Scientist: The target is a bacterial DUF192 domain-containing protein: MKKSLVILAALGWVFCAGQAAKDKFVKVYLPDGFAVTAELAVTDEARQQGLMYREKMAENQGMLFVFEGEDIHAFWMKNMRFAIDIIWLDSQKRIVHLESSVPPCAGDPCPSYVPKSSAMYVLELDSGAAERHGLELYKRLEFVLPKALPGNAPAVQPD

The starting minibinder is: SMSPEDRRRYRALMAEMAVLRALIREYLAREENGEGSEEDERILDELFEMLATAHSQAGELAQQ

All structures and binding effects here are computed predictions, not measurements.

The first round pairs H55R with Q63F. On the binder's second helix, H55 packs against target A74, F75, W76 and S112 and hydrogen-bonds to S112 and the A74 backbone, while Q63 touches target M52. What would you expect?

Colleague: Expect much weaker binding. The variant has no reliable bound position. Arginine may fit poorly where the compact ring sits, but either replacement could be responsible. The starting design remains the baseline.

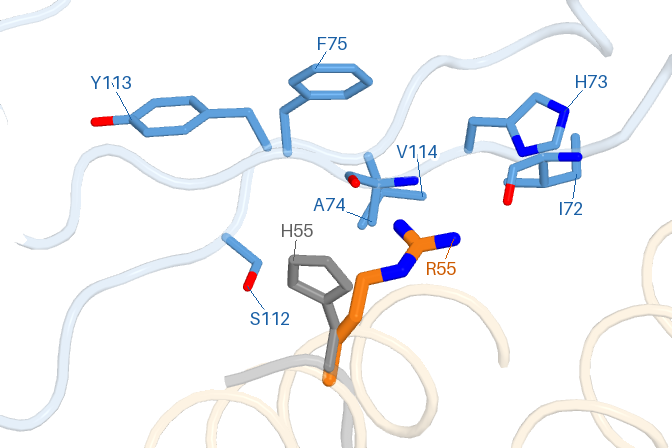
H55R overlaid on the earlier pose near target A74, F75 and S112, with the old side chain gray, the new one orange and target residues blue. These views use one predicted model apiece and draw its polar contacts as dashes; only those that persist from model to model count as bonds in the text.

Scientist: Binder E60 rests against target W76 and D108, a like charge, and forms a salt bridge with K78. Binder Q64, at the tail, has no steady partner. Is E60R with Q64D favourable or unfavourable?

Colleague: Unfavourable, by prediction. R60 keeps only the D108 contact, D64 grazes target Y53 and N79, and binder A52 and S56 lose hydrogen bonding to target S112. Those losses may outweigh any relief of charge repulsion.

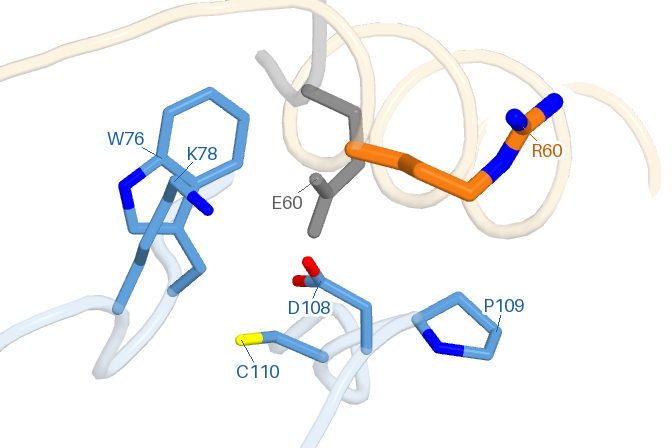
E60R beside target W76, K78 and D108.

Scientist: Can I order E60S alone, replacing that same partner of target K78, without worrying about losing binding?

Colleague: No, binding is predicted to drop. No dependable pose emerges, though serine may be too short to reach the glutamate's partners.

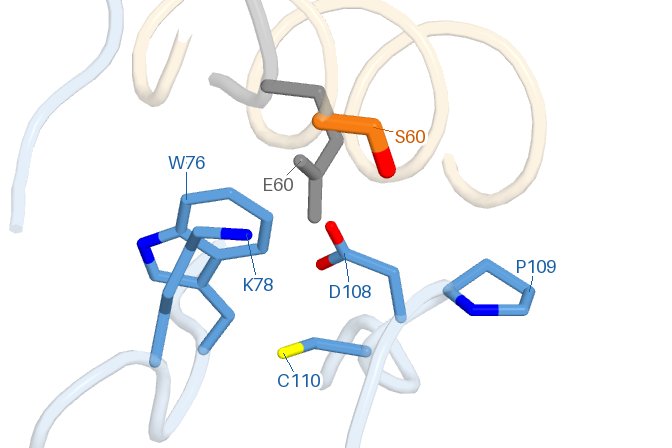
E60S with target W76, K78 and D108.

Scientist: F48, on the binder's second helix, lies against target V114 and K116. Would F48R lose grip?

Colleague: No, its modelled grip tightens, and F48R joins the baseline. Arginine touches the same residues, presumably through its long hydrocarbon stem, while binder A52 trades a backbone hydrogen bond to target S112 for packing. These contacts don't clearly explain the gain.

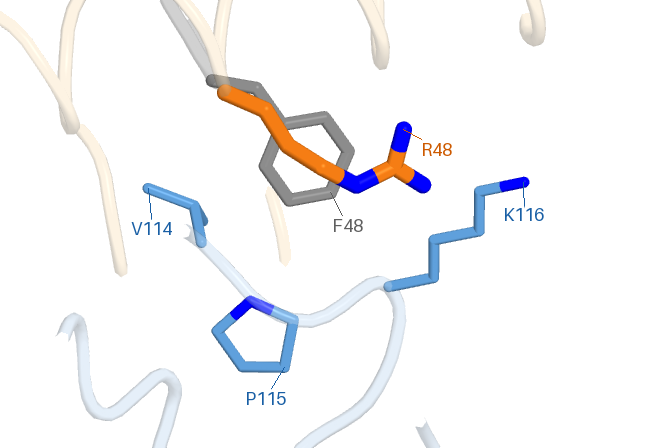
F48R beside target V114, P115 and K116.

Scientist: I'm thinking about H55I, replacing the ring that hydrogen-bonds to target A74 and S112. Worth it?

Colleague: Probably not; binding is predicted to fall sharply. The binder finds no convincing placement, perhaps because isoleucine's branched side chain offers neither a flat face nor hydrogen bonds.

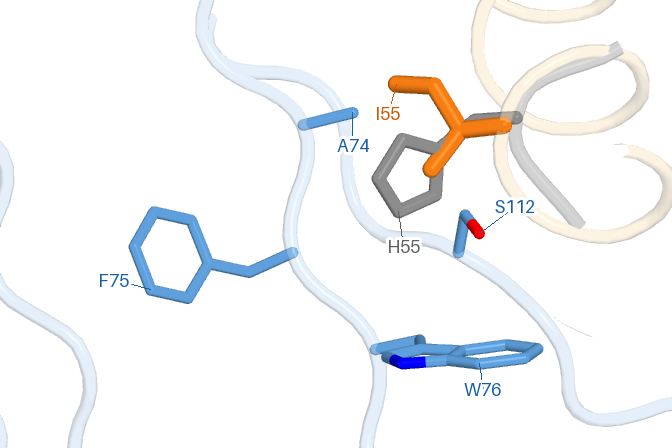
H55I overlaid on the earlier pose, with target A74, F75, W76 and S112.

Scientist: What would you expect from H55L, at that same spot against target F75 and W76?

Colleague: Expect far weaker binding, again without a trustworthy pose. Moving the branch doesn't help, which suggests this site needs more than hydrophobic bulk.

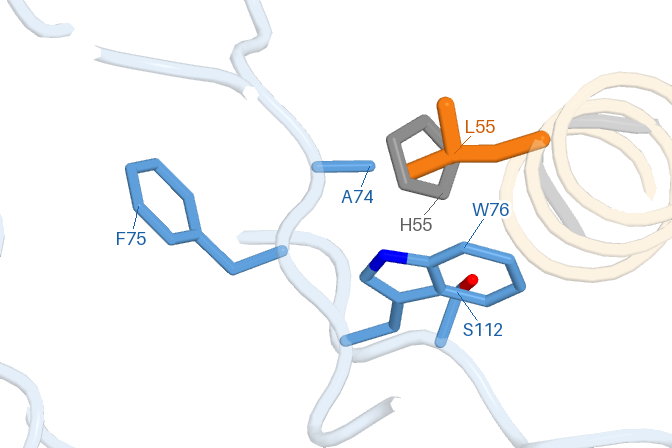
H55L overlaid on the earlier pose, with target A74, F75, W76 and S112.

Scientist: R25, on the binder's first helix, forms a salt bridge with target D71, and binder R48 lies along target V114 and K116. Is R25N with R48A favourable or unfavourable?

Colleague: Strongly unfavourable in the prediction, with no settled pose. Shortening both side chains probably sacrifices the bridge and the packing, but this round can't apportion the damage.

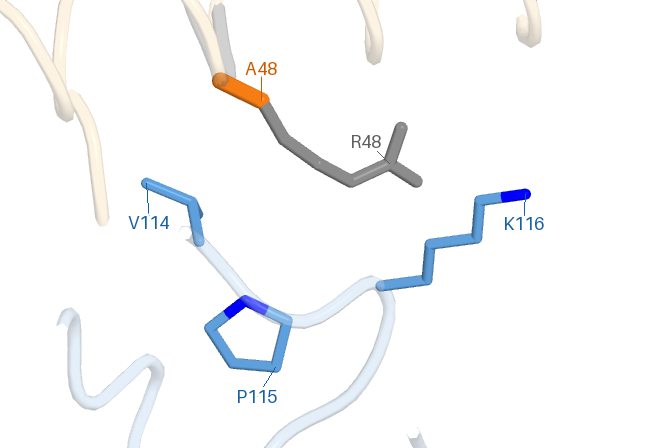
R48A overlaid on the earlier pose near target V114, P115 and K116.

Scientist: Binder R21, also on the first helix, packs against target D71 and I72 and pairs with the D71 charge. Can I safely order R21I?

Colleague: No, predicted binding drops steeply, and the binder's placement becomes uncertain. A short, nonpolar side chain is probably a poor partner for that aspartate.

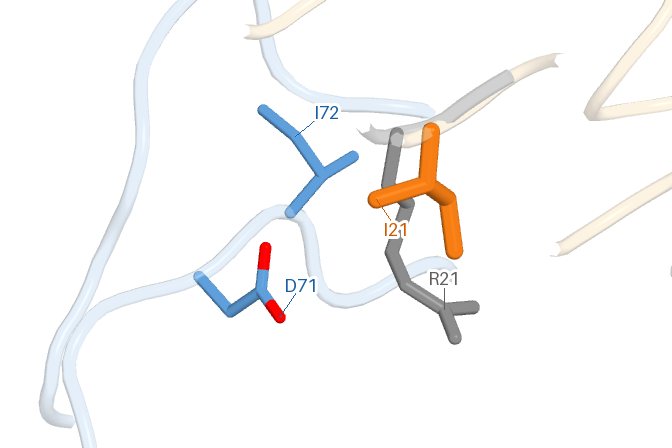
R21I beside target D71 and I72.

Scientist: Binder M17, on the first helix, has no steady target contact. Binder S56 hydrogen-bonds to target S112 and the backbones of C110 and S112. Would M17Q with S56T lose grip?

Colleague: No, its grip is predicted to tighten, so both enter the baseline. Q17 also lacks a steady contact, and T56 still bonds to C110 and S112. Binder E60 gains packing against target P109 but loses its bridge to K78. The contacts give no clear reason for the improvement.

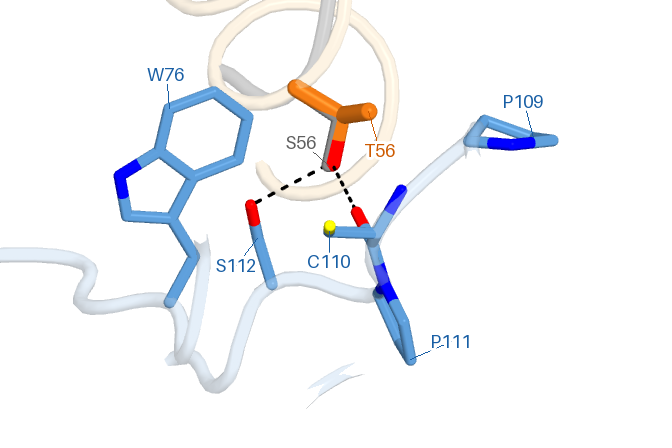
S56T among target W76, P109, C110 and S112.

Scientist: I'm considering R21K, for the arginine that meets target D71 and I72. Worth it?

Colleague: Probably, yes. A gain in binding is predicted, and K21 is carried into the baseline. Lysine still packs against both residues, but exchanges the salt bridge for a hydrogen bond to the I72 backbone. Its smaller tip may fit better while keeping a positive charge near D71.

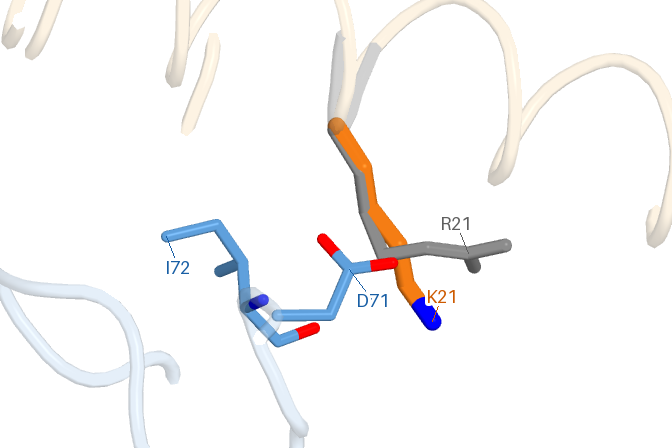
R21K beside target D71 and I72.

Scientist: Binder E60 still sits near the like charge of target D108. What would you expect from E60L?

Colleague: Expect weaker binding. Leucine packs against target D108 and P109, and binder T56 also reaches P109. Added packing and less repulsion sound helpful, so the contacts leave this loss unexplained.

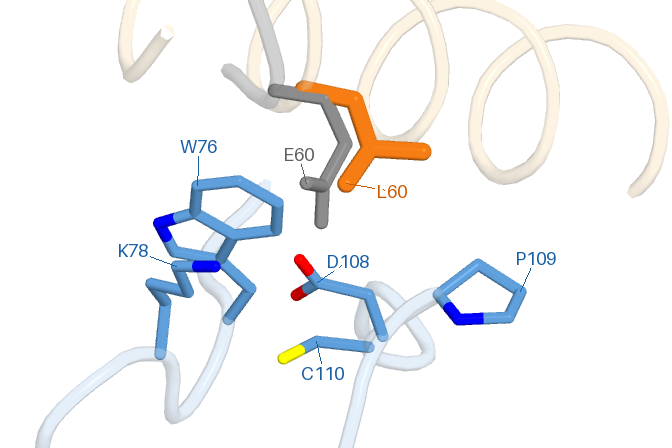
E60L near target K78, D108 and P109.

Scientist: In the baseline, R48 packs against target V114 and K116 and hydrogen-bonds to the K116 backbone, despite their like charges. Is R48I favourable or unfavourable?

Colleague: Neither; it looks neutral in the prediction, so R48 stays. Isoleucine keeps the packing without the hydrogen bond. Binder D45 now forms a salt bridge with target K116, binder L28 touches that lysine, and binder R25 touches target I72. These gains may offset the lost bond.

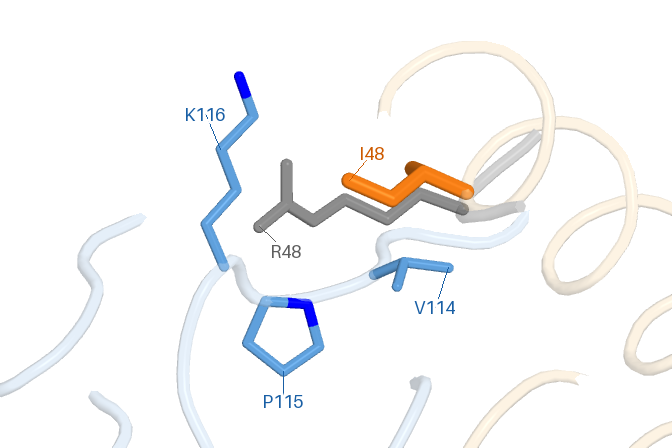
R48I beside target V114, P115 and K116.

Scientist: Can I safely order R48I together with H55Q? That changes both the arginine along target K116 and the histidine against target A74, F75, W76 and S112.

Colleague: No, binding is expected to drop a long way. I48 packs as before, and Q55 keeps the A74 backbone bond and touches A74 and S112. But it loses F75, W76 and the S112 hydrogen bond, and binder K21 stops packing against target D71. Since R48I alone looks neutral, losing the histidine ring is the likely cause.

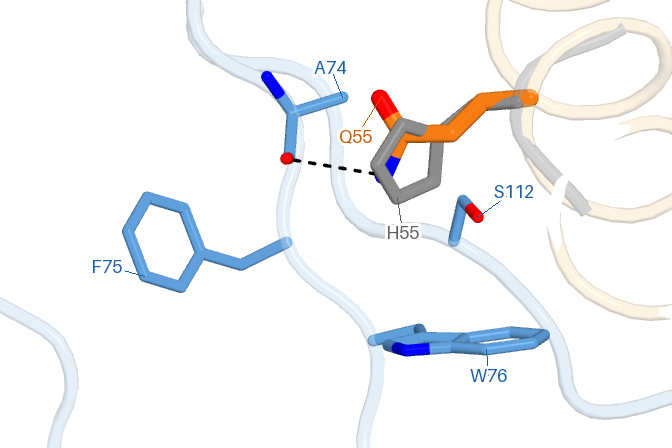
H55Q among target A74, F75, W76 and S112.

Scientist: With binder R48 bonded to the target K116 backbone and binder E60 near target D108, would R48Y plus E60N lose grip?

Colleague: Yes, its modelled grip loosens. Y48 packs against target V114 and K116 without the hydrogen bond, N60 touches target W76, and binder A52 regains its backbone bond to target S112. Either replacement could be at fault, although the result fits the other losses seen when E60 goes.

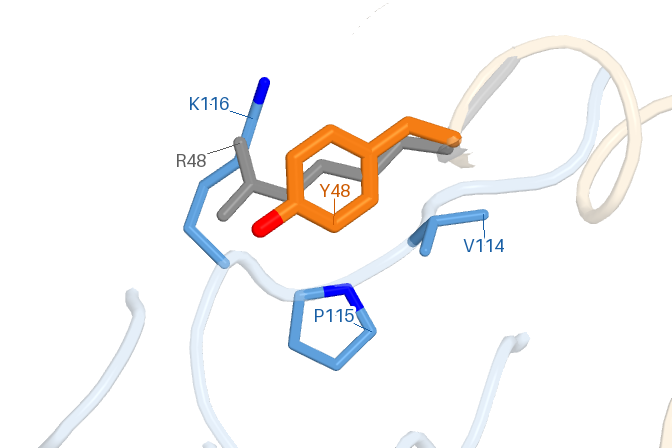
R48Y beside target V114, P115 and K116.

Scientist: L51, on the binder's second helix, nestles against target I72 and V114. Is L51F worth it?

Colleague: Probably not; binding is predicted to fall. The ring keeps both contacts and adds target A74, but binder H55 loses target W76, and binder K21 swaps its I72 backbone bond for a D71 salt bridge. The extra bulk may nudge its neighbours out of place.

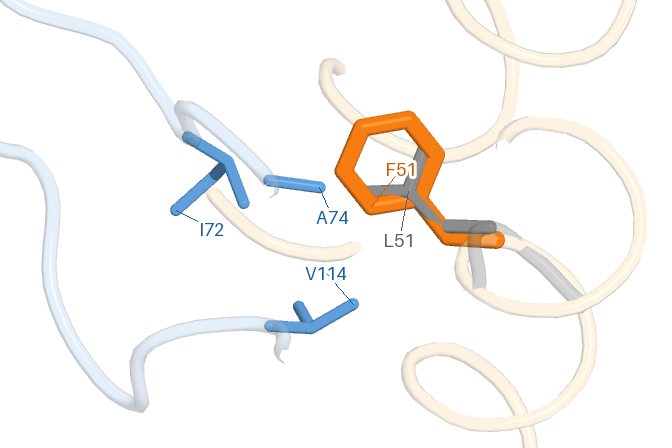
L51F among target I72, A74 and V114.

Scientist: Binder T56 hydrogen-bonds to target S112 and the C110 backbone. What would you expect from reverting it with T56S?

Colleague: Expect roughly unchanged binding; the baseline keeps T56. Serine bonds to the same residues and adds the S112 backbone, so either hydroxyl seems to serve. That hints that M17Q mattered in the earlier pair, though the baseline has since changed.

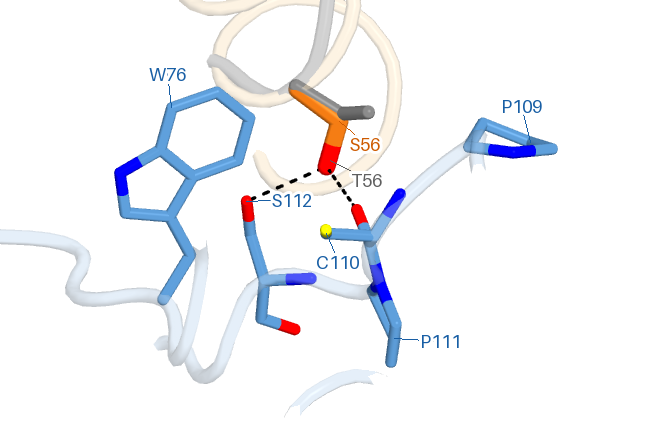
T56S near target C110, P111 and S112.

Scientist: I24, on the binder's first helix, packs against target I72, while G59, on the second, only brushes target W76. Is I24T with G59Y favourable or unfavourable?

Colleague: Predicted to be very unfavourable. T24 still touches I72, and Y59 lies against W76. Binder K21 loses its packing with target D71, and binder R48 shifts its hydrogen bond from the backbone of target K116 to that of V114. Tyrosine may crowd the interface, or threonine may weaken a hydrophobic contact; the round doesn't separate them.

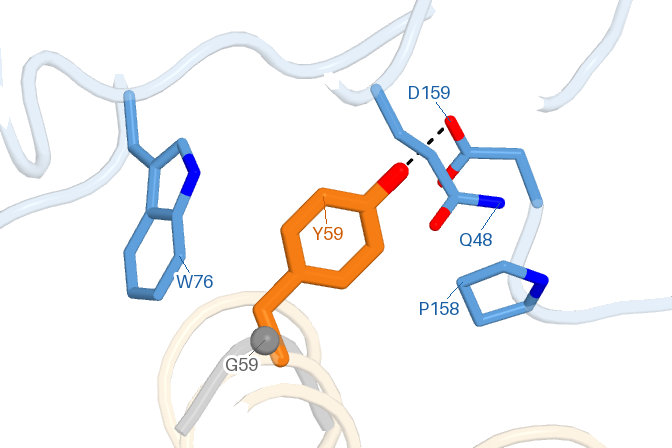
G59Y with target Q48, W76, P158 and D159.

Scientist: Can I order L51I, replacing the leucine against target I72 and V114, without losing binding?

Colleague: No, the prediction is that binding drops. Isoleucine keeps V114 but loses I72, probably because branching closer to the backbone changes its reach.

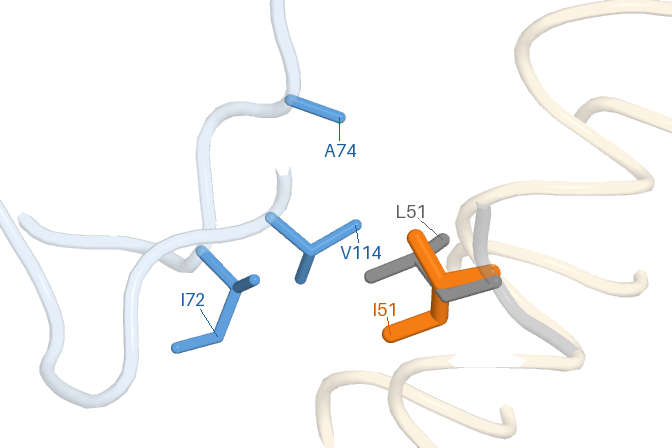
L51I among target I72, A74 and V114.

Scientist: Which design comes out best overall?

Colleague: The baseline carrying M17Q, R21K, F48R and S56T. It is predicted to bind far better than the start, with a confidently modelled interface.

Its sequence is: SMSPEDRRRYRALMAEQAVLKALIREYLAREENGEGSEEDERILDELREMLATAHTQAGELAQQ

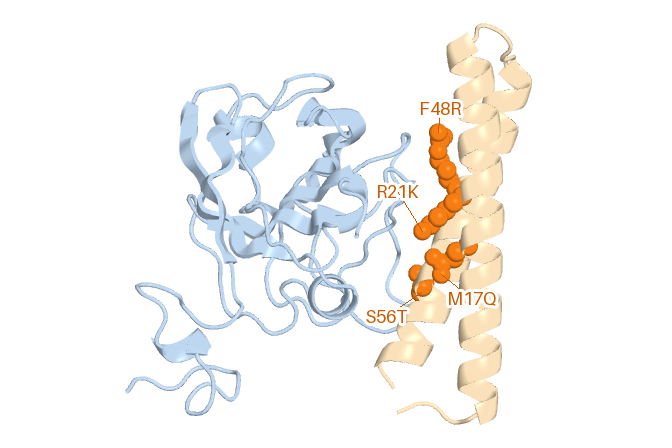
The whole final complex, with the target pale blue, the binder pale orange and side chains that differ from the start as orange spheres.

Scientist: So what does this target want from a binder?

Colleague: The predictions favour two helices presenting closely fitted side chains to the target's loops. Binder H55 is central, combining ring packing against target A74, F75, W76 and S112 with hydrogen bonds, and every variant lacking it fares much worse. Next to it, threonine or serine at 56 supplies a hydroxyl for target C110 and S112.

Around target D71 and I72, they favour long, positive side chains, with lysine ahead of arginine at binder position 21. Binder I24 and R25 add packing and a salt bridge there, although neither is changed alone. Leucine at 51 spans target I72 and V114. At binder position 48, arginine beats phenylalanine along target V114 and K116, and isoleucine does about as well as arginine. Glutamate remains preferred at 60, despite the nearby target D108.

The predictions argue against purely hydrophobic replacements at 21 or 55, extra bulk or earlier branching at 51, and the pairs R25N with R48A and I24T with G59Y. They also caution against assuming that an added contact, or the removal of a like charge, will improve binding.